# Designing a minibinder against an Acidobacteriota thioesterase

The target was a thioesterase from an Acidobacteriota bacterium, possibly a single domain of it.

Target sequence: MEDLLKGFPVVVEQPLNWGDMDMHGHINNVWLFRYIENARIAYYEAIGKHQHEQASGTSFVLAATSCTFKSALVYPDVAVVGARIEEILTDRAVMGYRVVSREHHRVAAEARATLVSYDYAKGEKVVFPEVLTQRIHALEGKSYRGKEQQR

Starting binder sequence: MRFRFRFYDEEAGLELKIEMVWDENGELDEFYAMRFYAGDPDLFEVLLEIAAAVQDLMEQGYSNEEMQAEAERILEEYLQ

All structures and binding outcomes here were computed predictions, and none was measured.

## The third strand and first helix

The first round combined A33Y and R35W, and the predicted verdict was weaker binding. Both positions lay on the binder's third strand, which paired backbone to backbone with the target. Tyr33 kept its bond to target Thr65 and added side-chain contact there. Trp35 stayed paired with target Ala63, but lost the arginine's packing against that residue and its hydrogen bond to the Leu62 backbone. Binder Phe44 also left Thr65. The starting design remained the incumbent.

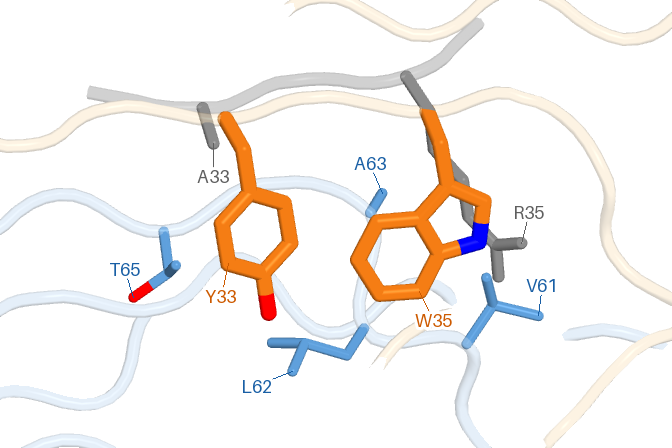
A33Y and R35W beside target Val61, Leu62, Ala63 and Thr65, with old side chains gray, new ones orange and target residues blue. Only one of the repeated predictions is pictured each time, with dashes for its possible hydrogen bonds; a bond that most other predictions lack is treated as absent in the text.

With G39L and F44Y applied, binding was expected to weaken sharply, and the pair was dropped. Gly39 had been a loop residue without steady target contact, while Phe44, on the first helix, had rested against target Leu62, Ala64 and Thr65. The variant could not be placed reliably on the target. A buried hydroxyl or lost glycine flexibility could each have been responsible.

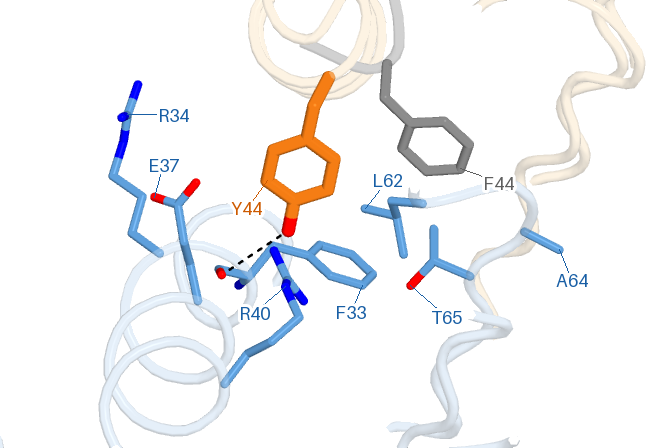
F44Y among target Phe33, Arg34, Glu37, Leu62, Ala64 and Thr65.

When D29V and M34R were modeled together, the complex was stabilized, and this became the incumbent. The direct contacts hardly changed: binder Val29 still paired with the backbone of target Phe69, and binder Arg34 lay against target Ala64 as the methionine had. Binder Phe44 traded target Thr65 for Phe33 and Glu37. Valine favors strands more than aspartate does and may have steadied the pairing, though neither swap could be credited alone.

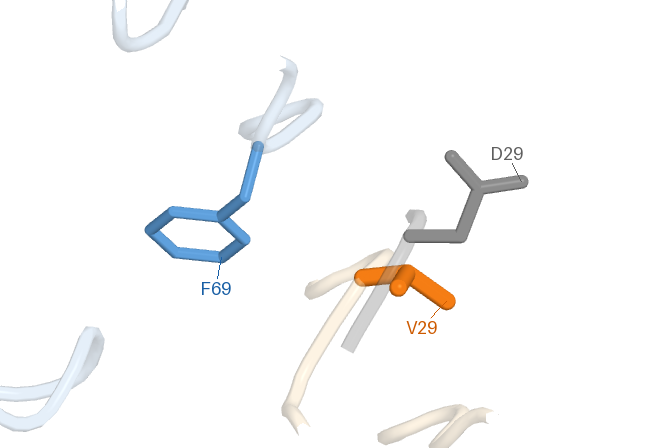
D29V next to target Phe69.

## The scaffold and the interface margins

Next came W22E, and the predicted verdict was a large loss of binding. Neither side chain at this second-strand position touched the target steadily, yet the pose shifted. Binder Glu27 lost its hydrogen bond to target His26, and binder Leu28 its backbone bond to target Asn29. The tryptophan probably supported the binder's own fold in a way a charged residue could not, and it was retained.

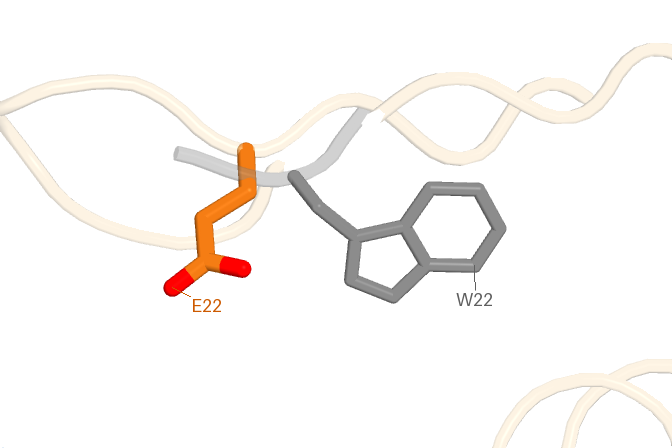
W22E with the old binder laid onto the new pose and no target residue near enough to draw.

Applying Y37I with E45N was expected to loosen the interaction, so the incumbent stood. Loop position 37 had no steady target contact either way. On the first helix, Glu45 had formed a salt bridge with target Arg34 while sitting near the like-charged Glu37. Neutral asparagine engaged neither, and binder Phe44 slipped from target Phe33 and Glu37 back to Thr65. The bridge may have been worth more than the repulsion cost, although Y37I confounded that reading.

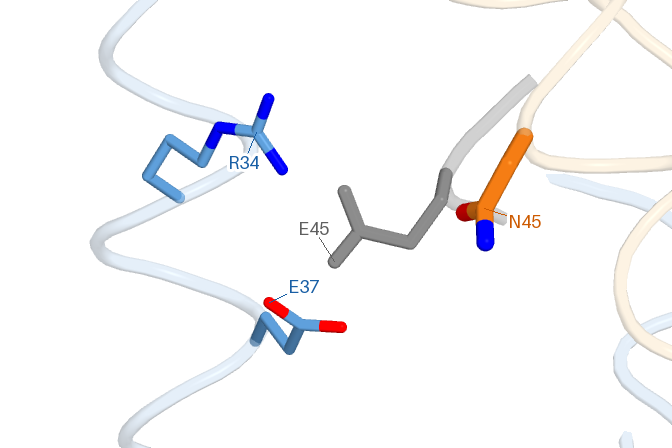
E45N near target Arg34 and Glu37.

When L14I and V29D were modeled, the complex was strongly destabilized, and both were discarded. Position 14, on the second strand, stayed clear of the target. The restored Asp29 kept the backbone bond to target Phe69, but neighboring binder Glu30 lost its hydrogen bond and packing with target Thr68, and binder Phe44 left target Phe33. This fitted a preference for valine at 29, though isoleucine at 14 might also have disturbed the fold.

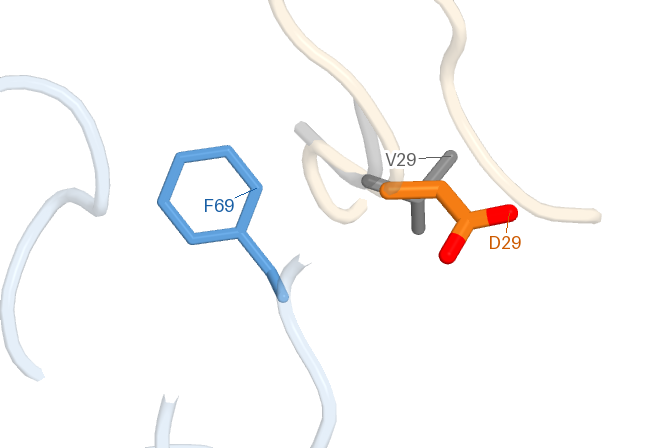
V29D next to target Phe69.

## The strand and its flanking loops

For E27S alone, the verdict was a fall in predicted affinity. Glu27, in the loop entering the third strand, had both hydrogen-bonded to and leaned against target His26. Serine only grazed that histidine. The glutamate's reach apparently outweighed its unfavorable closeness to target Asp22, and it stayed.

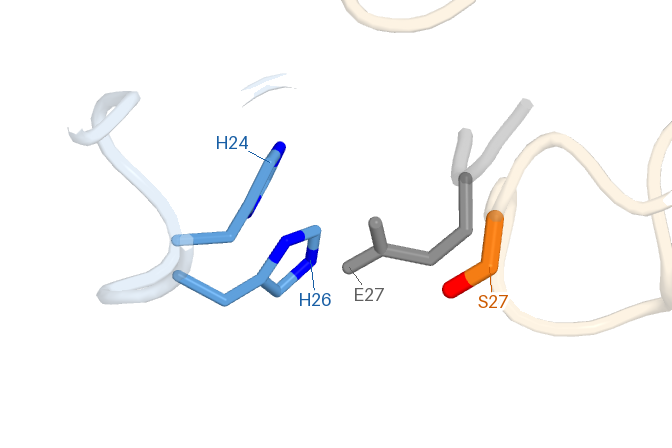
E27S beside target His24 and His26.

With F31T in place, the hold on the target was predicted to weaken, and the incumbent was kept. Phe31 had paired with the backbone of target Cys67 while its ring met Phe33 and Thr65. Threonine preserved the pairing and the Phe33 contact, exchanging Thr65 for Phe69, but binder Glu30 came away from target Thr68. The larger ring may have helped seat this whole stretch of strand.

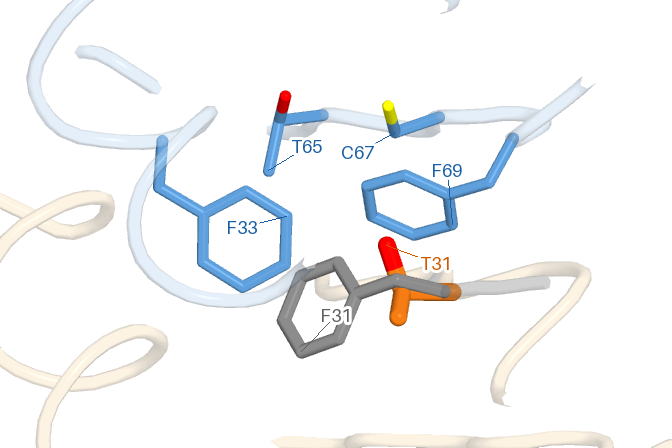
F31T among target Phe33, Thr65, Cys67 and Phe69.

Modeling D40P gave a more stable complex and a new incumbent. Asp40, in the loop before the first helix, had made no lasting target contact. Proline settled against target Tyr118 and Tyr120, and binder Ala38 picked up target Val116. Proline rings sit well on aromatic faces, and the stiffer backbone may also have held the loop in place.

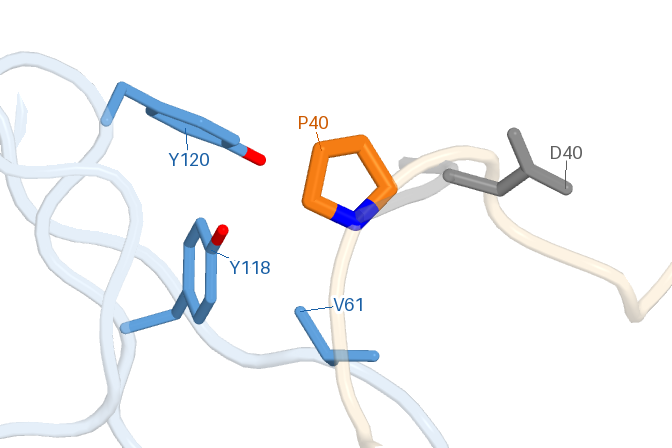
D40P with target Val61, Tyr118 and Tyr120.

The following round paired F31A with E72R, and the verdict was lower predicted affinity. Position 72, on the second helix, made no steady contact before or after. Ala31 still touched target Phe33 and paired with Cys67, but binder Glu30 again lost target Thr68, and binder Ala38 moved from target Val116 to Tyr118. New hydrogen bonds, from binder Glu27 to target His24 and binder Arg35 to the target Leu62 backbone, did not compensate. The echo of F31T suggested that the missing ring mattered, though E72R was not tested separately. Neither swap was kept.

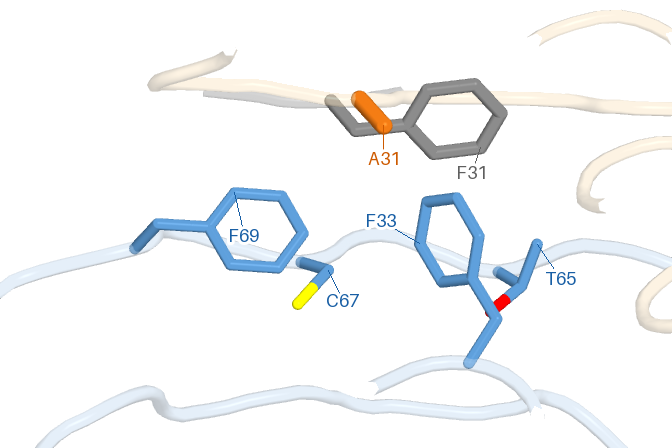
F31A among target Phe33, Thr65, Cys67 and Phe69.

## The helical face and the ends of the strand

With L48I applied, binding was expected to persist essentially unchanged. On the first helix, leucine had contacted target Val30 and Phe33, whereas isoleucine contacted Phe33 and Arg34. Either aliphatic shape seemed able to cover Phe33, and the incumbent kept its leucine.

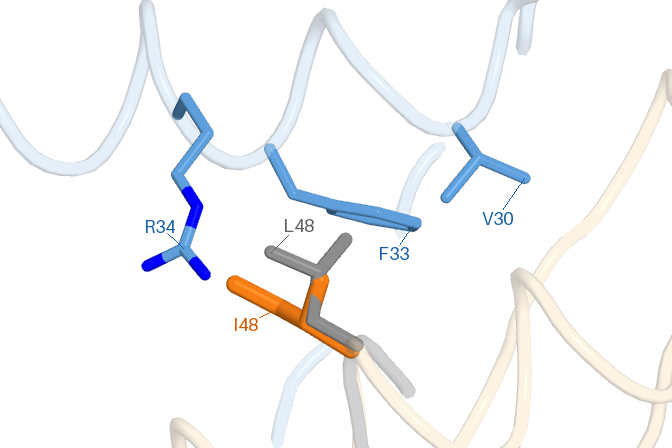
L48I against target Val30, Phe33 and Arg34.

When R35Y was modeled, the complex was destabilized, so the arginine stayed. Locally the tyrosine looked attractive, keeping the contacts with target Ala63 and adding packing and a hydrogen bond at Leu62. Elsewhere, however, binder Ala38 lost target Val116, Pro40 lost Tyr118, and Leu48 lost Val30. A rigid ring may have fitted this end of the strand less well than a flexible arginine, consistent with the earlier variant carrying tryptophan here.

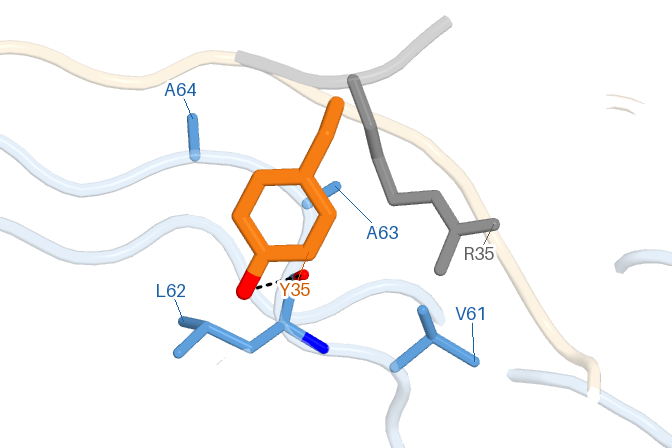
R35Y beside target Val61, Leu62, Ala63 and Ala64.

E27L came together with E45D, and the predicted verdict was a steep drop in binding. Asp45 preserved the salt bridge to target Arg34 and no longer sat close to Glu37, but the pose shifted. Leu27 left target His26 and paired with Phe69, binder Val29 now paired with target Cys67, and binder Leu28 lost target Asn29 and Phe69. This looked like a strand slipping out of register, plausibly after losing its polar anchor, although E45D could have contributed. The incumbent was unchanged.

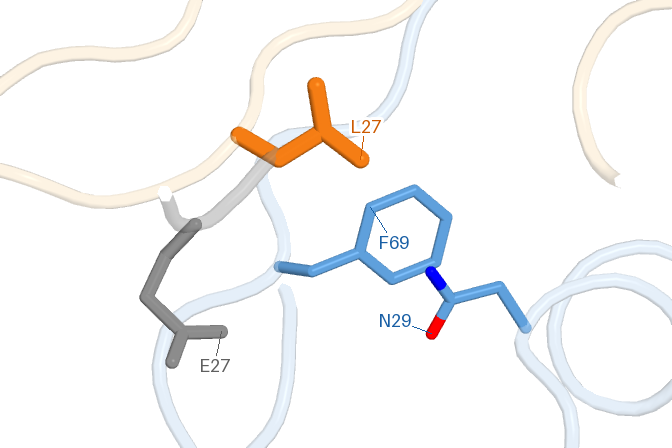
E27L near target Asn29 and Phe69, with the old binder laid onto the new pose.

Introducing L28E was expected to weaken the association, and it was not carried forward. This loop leucine had nestled against target Asn29 and Phe69, with a backbone hydrogen bond to Asn29. In a shifted pose, the glutamate touched target Thr68 instead, and binder Glu27 lost His26. A carboxylate was probably a poor substitute for a nonpolar group against the Phe69 ring.

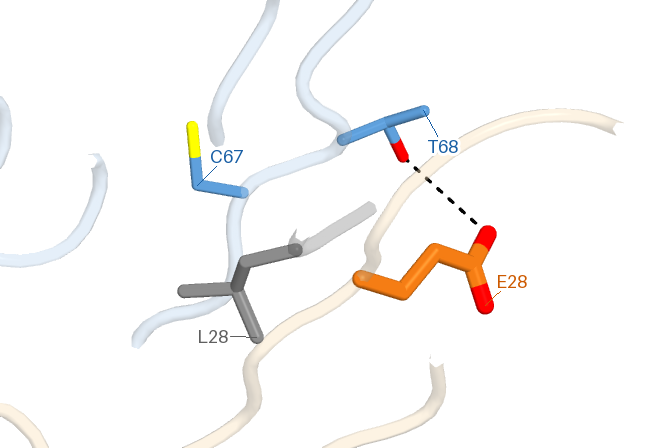
L28E near target Cys67 and Thr68, with the old binder laid onto the new pose.

When V29I was modeled, the complex was about as stable as before, and valine remained. Both residues made the same backbone bond to target Phe69. Both are also β-branched, supporting the idea that this position needed strand propensity more than a particular side-chain contact.

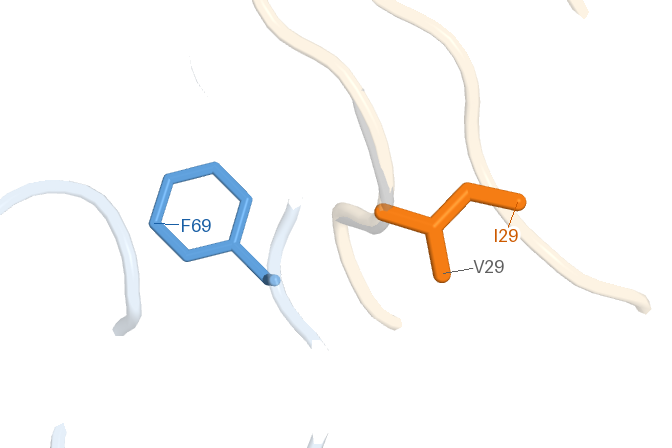
V29I next to target Phe69.

For A52F, the verdict was stronger predicted binding, making it the incumbent. The alanine, on the first helix, had only brushed target Val30. Phenylalanine reached across target Asn28, Val30 and Trp31, while binder Gln55 gave up its contact with Val30. The ring apparently covered a largely hydrophobic patch that a methyl group had left open.

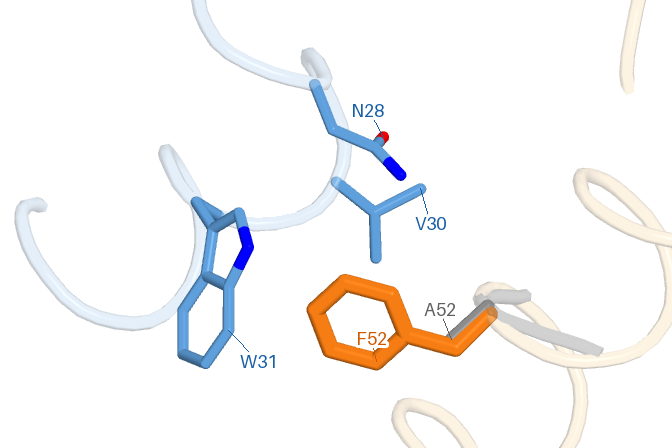
A52F against target Asn28, Val30 and Trp31.

## The assembled interface

The best design carried D29V, M34R, D40P and A52F. It was predicted to bind far better than the starting design, with a confidently modeled interface.

Final binder sequence: MRFRFRFYDEEAGLELKIEMVWDENGELVEFYARRFYAGPPDLFEVLLEIAFAVQDLMEQGYSNEEMQAEAERILEEYLQ

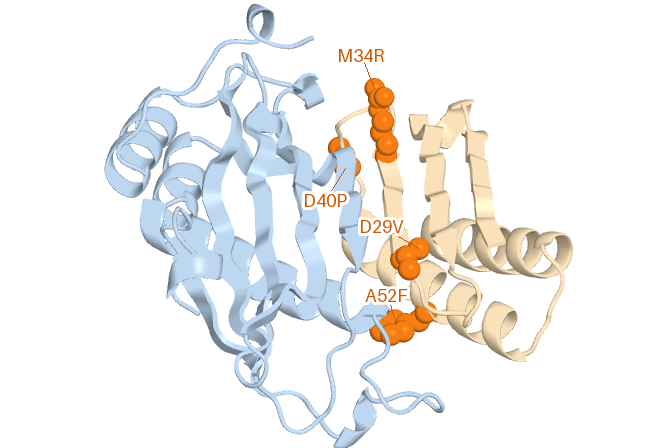
The whole final complex, with the target pale blue, the binder pale orange and the side chains that differ from the start as orange spheres.

## What this target wants from a binder

The predictions favored a strand held in register, with binder positions 29, 31, 33 and 35 paired to target Phe69, Cys67, Thr65 and Ala63. Along it they preferred valine or isoleucine at 29, phenylalanine at 31 and arginine at 35. Binder Glu30 reached target Thr68 in the best design, and Arg34 was carried along without a test of its own. The entry loop did best with a long polar glutamate at 27 for target His26 and a nonpolar leucine at 28 for target Asn29 and Phe69.

Beside the strand, the predictions favored nonpolar cover: proline at 40 against target Tyr118 and Tyr120, leucine or isoleucine at 48 against Phe33, and phenylalanine at 52 over Val30 and Trp31. Binder Phe44 and an acid at 45 facing target Arg34 also seemed worth keeping, though both were changed only in paired swaps.

The computed outcomes argued against small residues at 27 or 31, aromatics at 35, glutamate at 28 and probably aspartate at 29. They also warned against treating a residue like binder Trp22 as expendable just because it made no steady contact with the target.